The target is a HEPN domain-containing protein from an unclassified Candidatus Bathyarchaeota.

Target sequence: MIGCVVLAGVREHLKSAGEFFEAGVEHYDKGRRSGSSMLMREGCEKVFHAYTEAVSALVQKKGFPEPGSHAERRRALDKLRERKLAKIGDEAFLYLHSYAYYGGEIFPEVDKCLKDVDEAIRYVNRKIGKTP

Starting nanobody, numbered sequentially along the chain: QVQLVESGGGLVQPGGSLRLSCAASGSISSLDVVGWYRQAPGEQRESVASMTSSSVTIYADSVKGRFTISRDNAKNTVALQMNSLKPEDTAVYYCHAFRDYRGRTDQYWGQGTQVTVSS

All structures and binding effects here are predicted by computation, not measured in a laboratory.

The first candidate carries I58L, a mutation predicted to boost affinity greatly. In the binder's CDR2, leucine lies against the same target residues as isoleucine did: L94, Y95, Y99 and F107. Branching farther from the backbone may suit this hydrophobic patch better. Elsewhere, binder T52 gains a hydrogen bond to target D90, binder S47 switches its hydrogen bond from target Y99 to E105, and binder Q107 loses one to the backbone of target Y102. This candidate becomes the current lead.

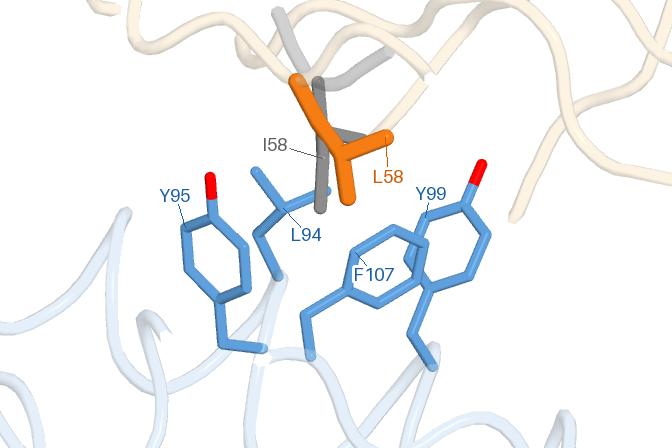
I58L beside target L94, Y95, Y99 and F107, with the old side chain in gray, the new one in orange and target residues in blue. Dashes in these pictures mark polar contacts in a single prediction; some don't hold up in repeat predictions, and the text doesn't count them.

Following T52D+S53D+D100N, the target is expected to be bound far more weakly than by the current lead. Binder T52 hydrogen-bonds to target D90, S53 grazes that same aspartate, and D100 in CDR3 contacts target H70 and F93. The candidate has no reliable binding pose. Two new carboxylates near D90 could be repelled, but we cannot separate that effect from D100N. All three mutations are dropped.

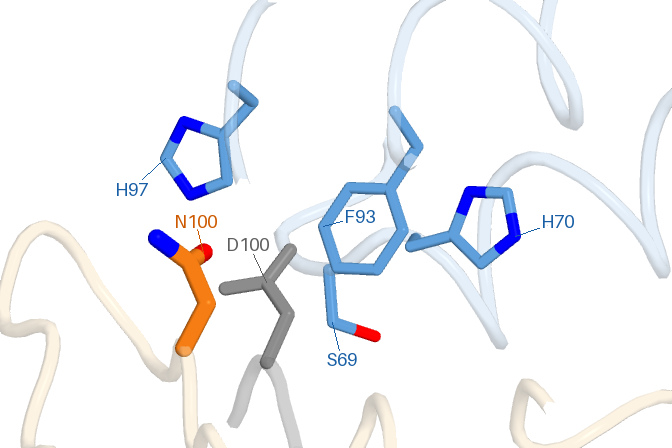
D100N with target S69, H70, F93 and H97.

If F98L goes ahead, the current lead is predicted to be much the better binder. The CDR3 phenylalanine rests against target S98, and with leucine there the complex cannot be modelled with confidence. Leucine is still hydrophobic, so the size or flatness of the ring probably matters. F98 stays.

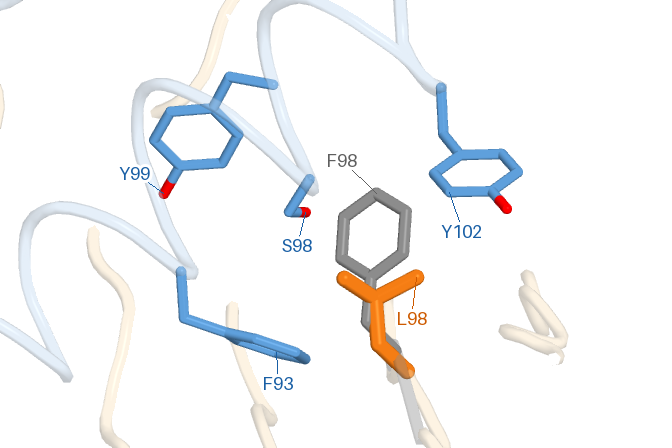
F98L with target F93, S98, Y99 and Y102.

The computed verdict on V56A is greatly improved binding. Valine at this CDR2 position contacts target E91. Alanine keeps that contact, adds one with target D90 and hydrogen-bonds to D90 through its backbone. Removing two methyl groups plausibly lets the main chain approach the acidic side of the target helix. The current lead is now I58L+V56A.

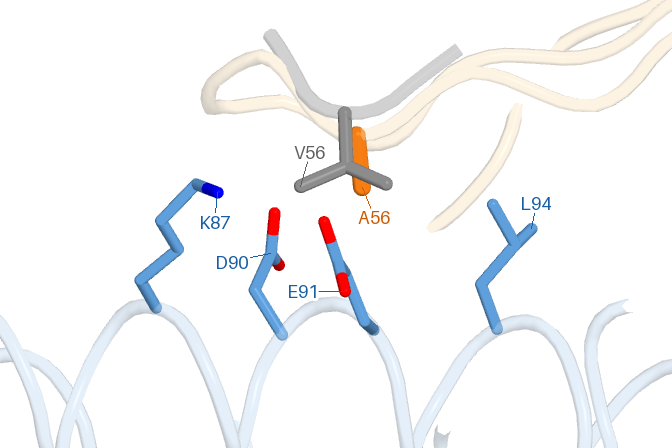
V56A with target K87, D90, E91 and L94.

The S55G mutation is predicted to compromise affinity severely. Serine in CDR2 only brushes target D90, and glycine makes no lasting contact. The larger change is next door, where binder A56 loses its backbone hydrogen bond and its packing against target D90 and E91. In this background, glycine's flexibility may unsettle the loop. The current lead is unchanged.

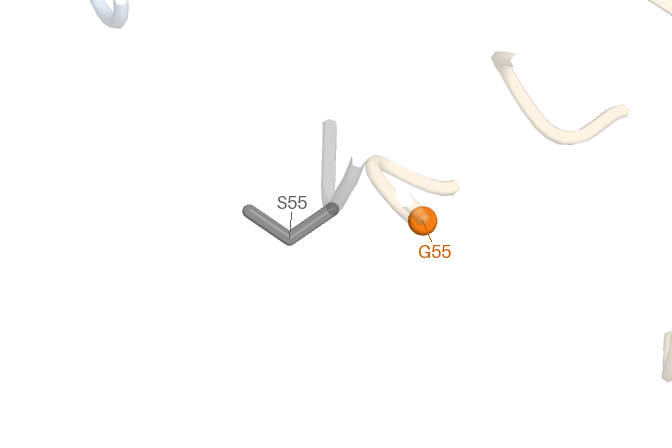
S55G, with no target residue near enough to be drawn.

With D32S, the target is expected to be bound much less well than by the current lead. Both aspartate and serine at this CDR1 position touch target F93, so the local contact does not explain the result. In CDR2, however, T52 stops packing against target D90, and A56 loses its hydrogen bond to D90 and its contact with E91. The aspartate may help position the neighboring loop, and it is retained.

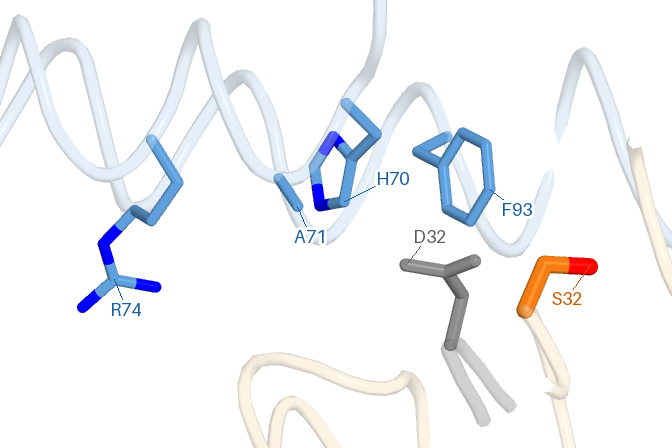
D32S with target H70, A71, R74 and F93.

If T52L is adopted, the prediction is that the current lead binds far better. Threonine serves two purposes in CDR2, hydrogen-bonding to target D90 while packing against D90 and L94. Leucine has no hydroxyl and keeps only the packing against D90. The binder shifts, picking up contacts with target F107, L94 and R74 but losing the hydrogen bonds from S47 to target E105 and from A56 to target D90. A small hydroxyl-bearing side chain seems to fit best, and T52 remains.

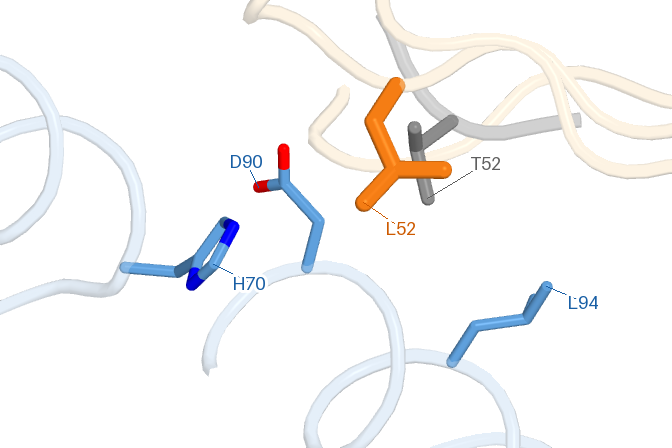
T52L with target H70, D90 and L94.

For F98Q, the modelled verdict is sharply reduced binding. In the current lead, binder F98 nestles against target S98, Y99 and Y102, and glutamine yields no dependable pose. A flexible polar amide is probably a poor substitute for a ring beside two tyrosines. As with leucine, removing the aromatic group is costly, and the mutation is discarded.

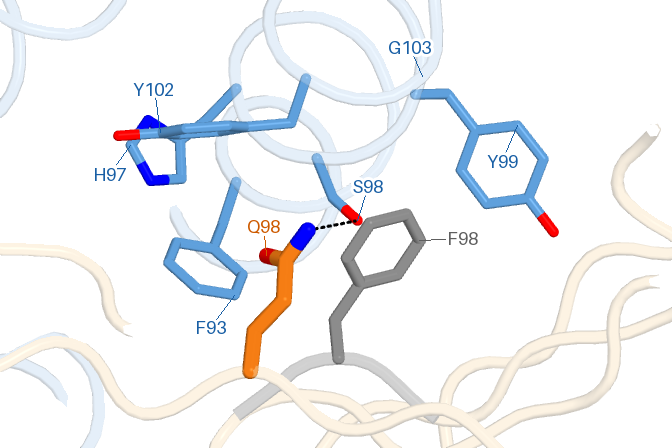
F98Q with target F93, H97, S98, Y99, Y102 and G103.

The S54N+Y59F+F98S combination is predicted to weaken affinity greatly. Both CDR2 residues are peripheral in the current lead, with S54 just reaching target R74 and D90, and Y59 just reaching target F107. F98S removes the ring from beside target S98, Y99 and Y102. No convincing pose emerges. The earlier substitutions make position 98 the likeliest cause, though the other two mutations are not tested alone. None is kept.

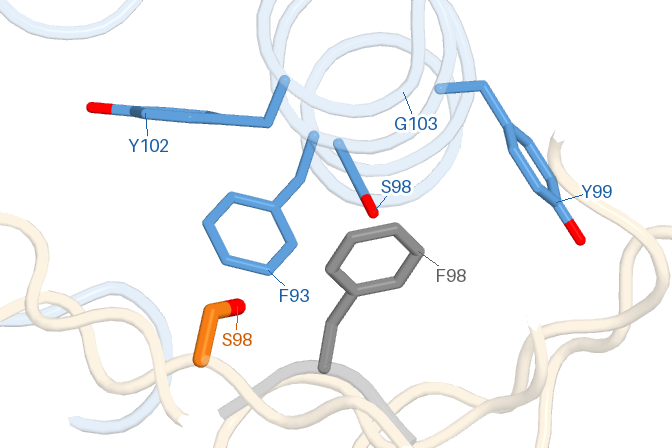
F98S with target F93, S98, Y99, Y102 and G103.

Following R102T, the target is expected to be bound far worse than by the current lead. The CDR3 arginine has no persistent target contact, whereas threonine touches target G68 and hydrogen-bonds to its backbone. Meanwhile, binder A56 loses its hold on target D90 and E91. A new hydrogen bond apparently cannot make up for that loss, although the contacts do not show how the change reaches CDR2. R102 stays.

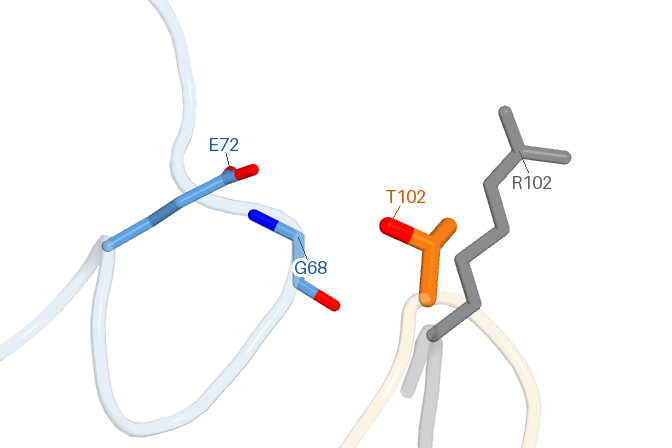
R102T with target G68 and E72.

If S55G+R99I+T105V goes ahead, the current lead is predicted to be clearly outperformed. Position 55 skims target D90 before and after, and binder position 99 in CDR3 has no stable target contact as either residue. At CDR3 position 105, valine gives up threonine's hydrogen bond to target H97 but still packs against target Y102, a reasonable neighbor for a nonpolar group. Binder R102 gains contact with target G68, while D100 loses contact with target H70. These modest changes do not clearly explain the gain, and no single mutation can take the credit. Since S55G alone is strongly unfavorable in the model, its effect may depend on its partners. All three join I58L+V56A in the current lead.

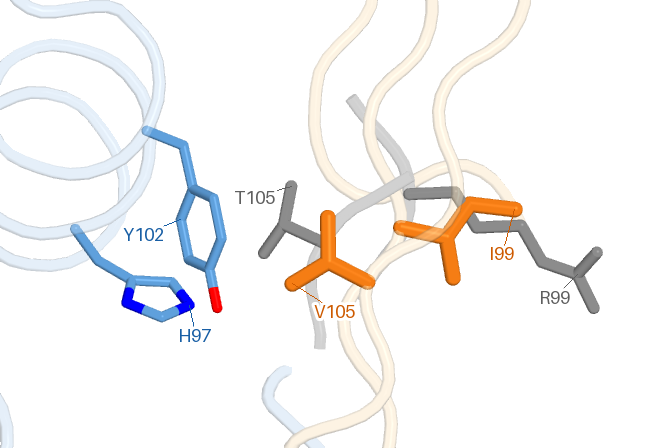
T105V and R99I with target H97 and Y102.

The predicted verdict on A56N is plainly reduced binding. Alanine sits against target D90 and E91 with its backbone bonded to D90, whereas asparagine makes only glancing contact with these two and K87. Binder T52 also loses its hydrogen bond to target D90, and T57 its backbone bond to target Y95. Binder S54 gains a bond to D90 and V105 reaches target F93, apparently without compensating. Valine and asparagine both fare worse than alanine, suggesting that space is tight, so A56 is kept.

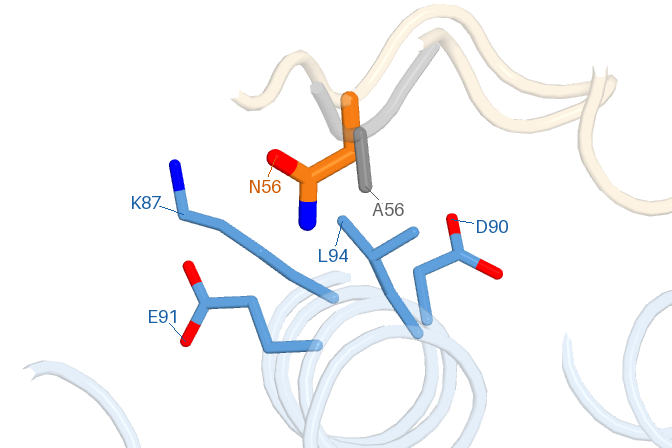
A56N with target K87, D90, E91 and L94.

The V105I mutation is predicted to leave affinity about the same. Valine contacts target Y102, and the longer isoleucine reaches target F93 and H97 as well. This part of CDR3 seems to have room for another carbon, but more contacts need not mean stronger binding. The current lead keeps valine.

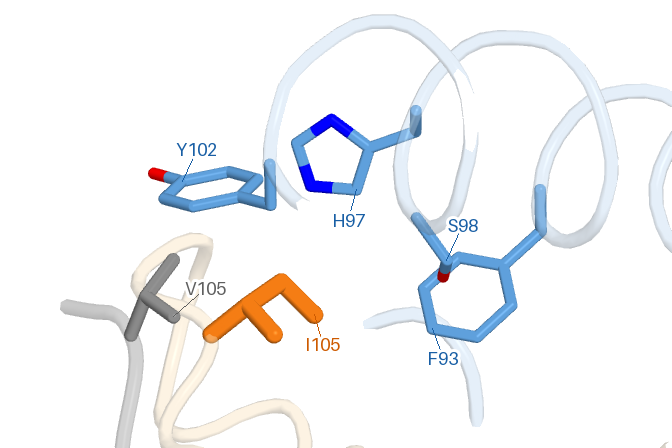
V105I with target F93, H97, S98 and Y102.

With S54K+R102Q+V105W, the target is expected to be bound much more poorly than by the current lead. In that lead, binder S54 hydrogen-bonds to target R74, R102 forms a backbone-to-backbone hydrogen bond with target G68, and V105 leans on target Y102. The candidate cannot be placed reliably on the target. Lysine could be repelled by R74, and tryptophan may be too bulky, but the three effects cannot be disentangled. The mutations are set aside.

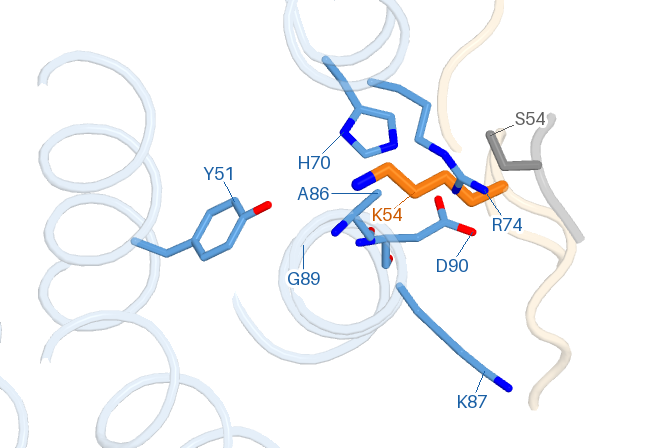
S54K, laid onto the earlier design's pose, with target Y51, H70, R74, A86, K87, G89 and D90.

If S50Y is introduced, the current lead is predicted to remain by far the better binder. This CDR2 serine both hydrogen-bonds to target Y99 and packs against it. Tyrosine does neither and only grazes target L94. Binder Y37 also loses contact with Y99, and T52 and A56 lose interactions with target D90, despite new CDR3 contacts with target H70 and H97. The large ring probably prevents the close approach that serine allows. S50 is retained.

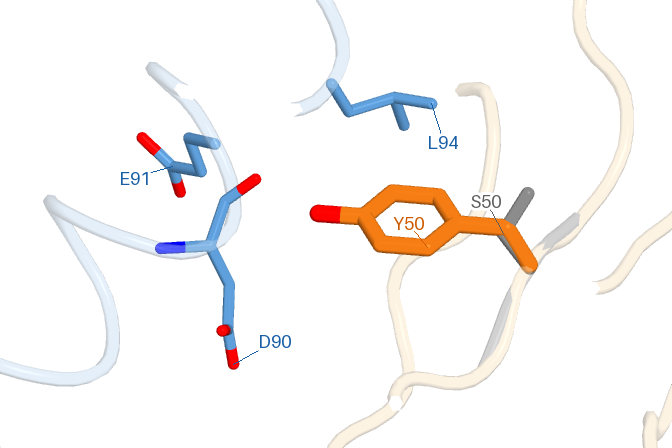
S50Y, with the old binder laid onto the new pose, beside target D90, E91 and L94.

The best design overall is therefore V56A+I58L+S55G+R99I+T105V. It has a confidently modelled interface and is predicted to bind far better than the starting nanobody.

Final sequence: QVQLVESGGGLVQPGGSLRLSCAASGSISSLDVVGWYRQAPGEQRESVASMTSSGATLYADSVKGRFTISRDNAKNTVALQMNSLKPEDTAVYYCHAFIDYRGRVDQYWGQGTQVTVSS

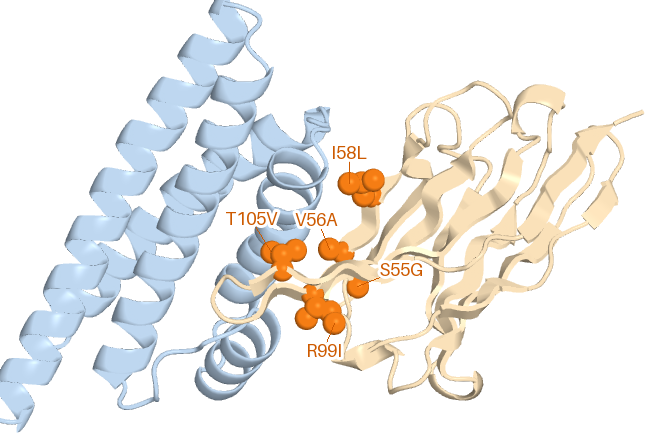
The whole final complex, with the target in pale blue, the binder in pale orange and side chains that differ from the start as orange spheres.

For this target, the predictions favor hydrophobic packing along the helical surface from F93 to Y102, supported by small polar residues. Binder position 58 does best with leucine against target L94, Y95, Y99 and F107. Binder position 98 favors phenylalanine against target F93, H97, S98 and Y102, while position 105 accepts valine or isoleucine beside that same tyrosine.

Around target D90 and E91, the predictions favor a compact CDR2, with threonine at 52 for its hydrogen bond and alanine at 56 so that the backbone can form another. Serine at binder position 50 suits target Y99, and aspartate is preferred to serine at 32. In the final model, further polar links join binder S47 to target E105, S54 to R74, K64 to E109 and D100 to H97.

The predictions argue against removing the ring at binder position 98, enlarging positions 50, 52 or 56, or introducing glycine at 55 on its own. Acidic residues near target D90 and a basic one near R74 are also suspect, though tried only in combinations. Above all, the models disfavor changes that loosen CDR2's grip on target D90, even when they add contacts elsewhere.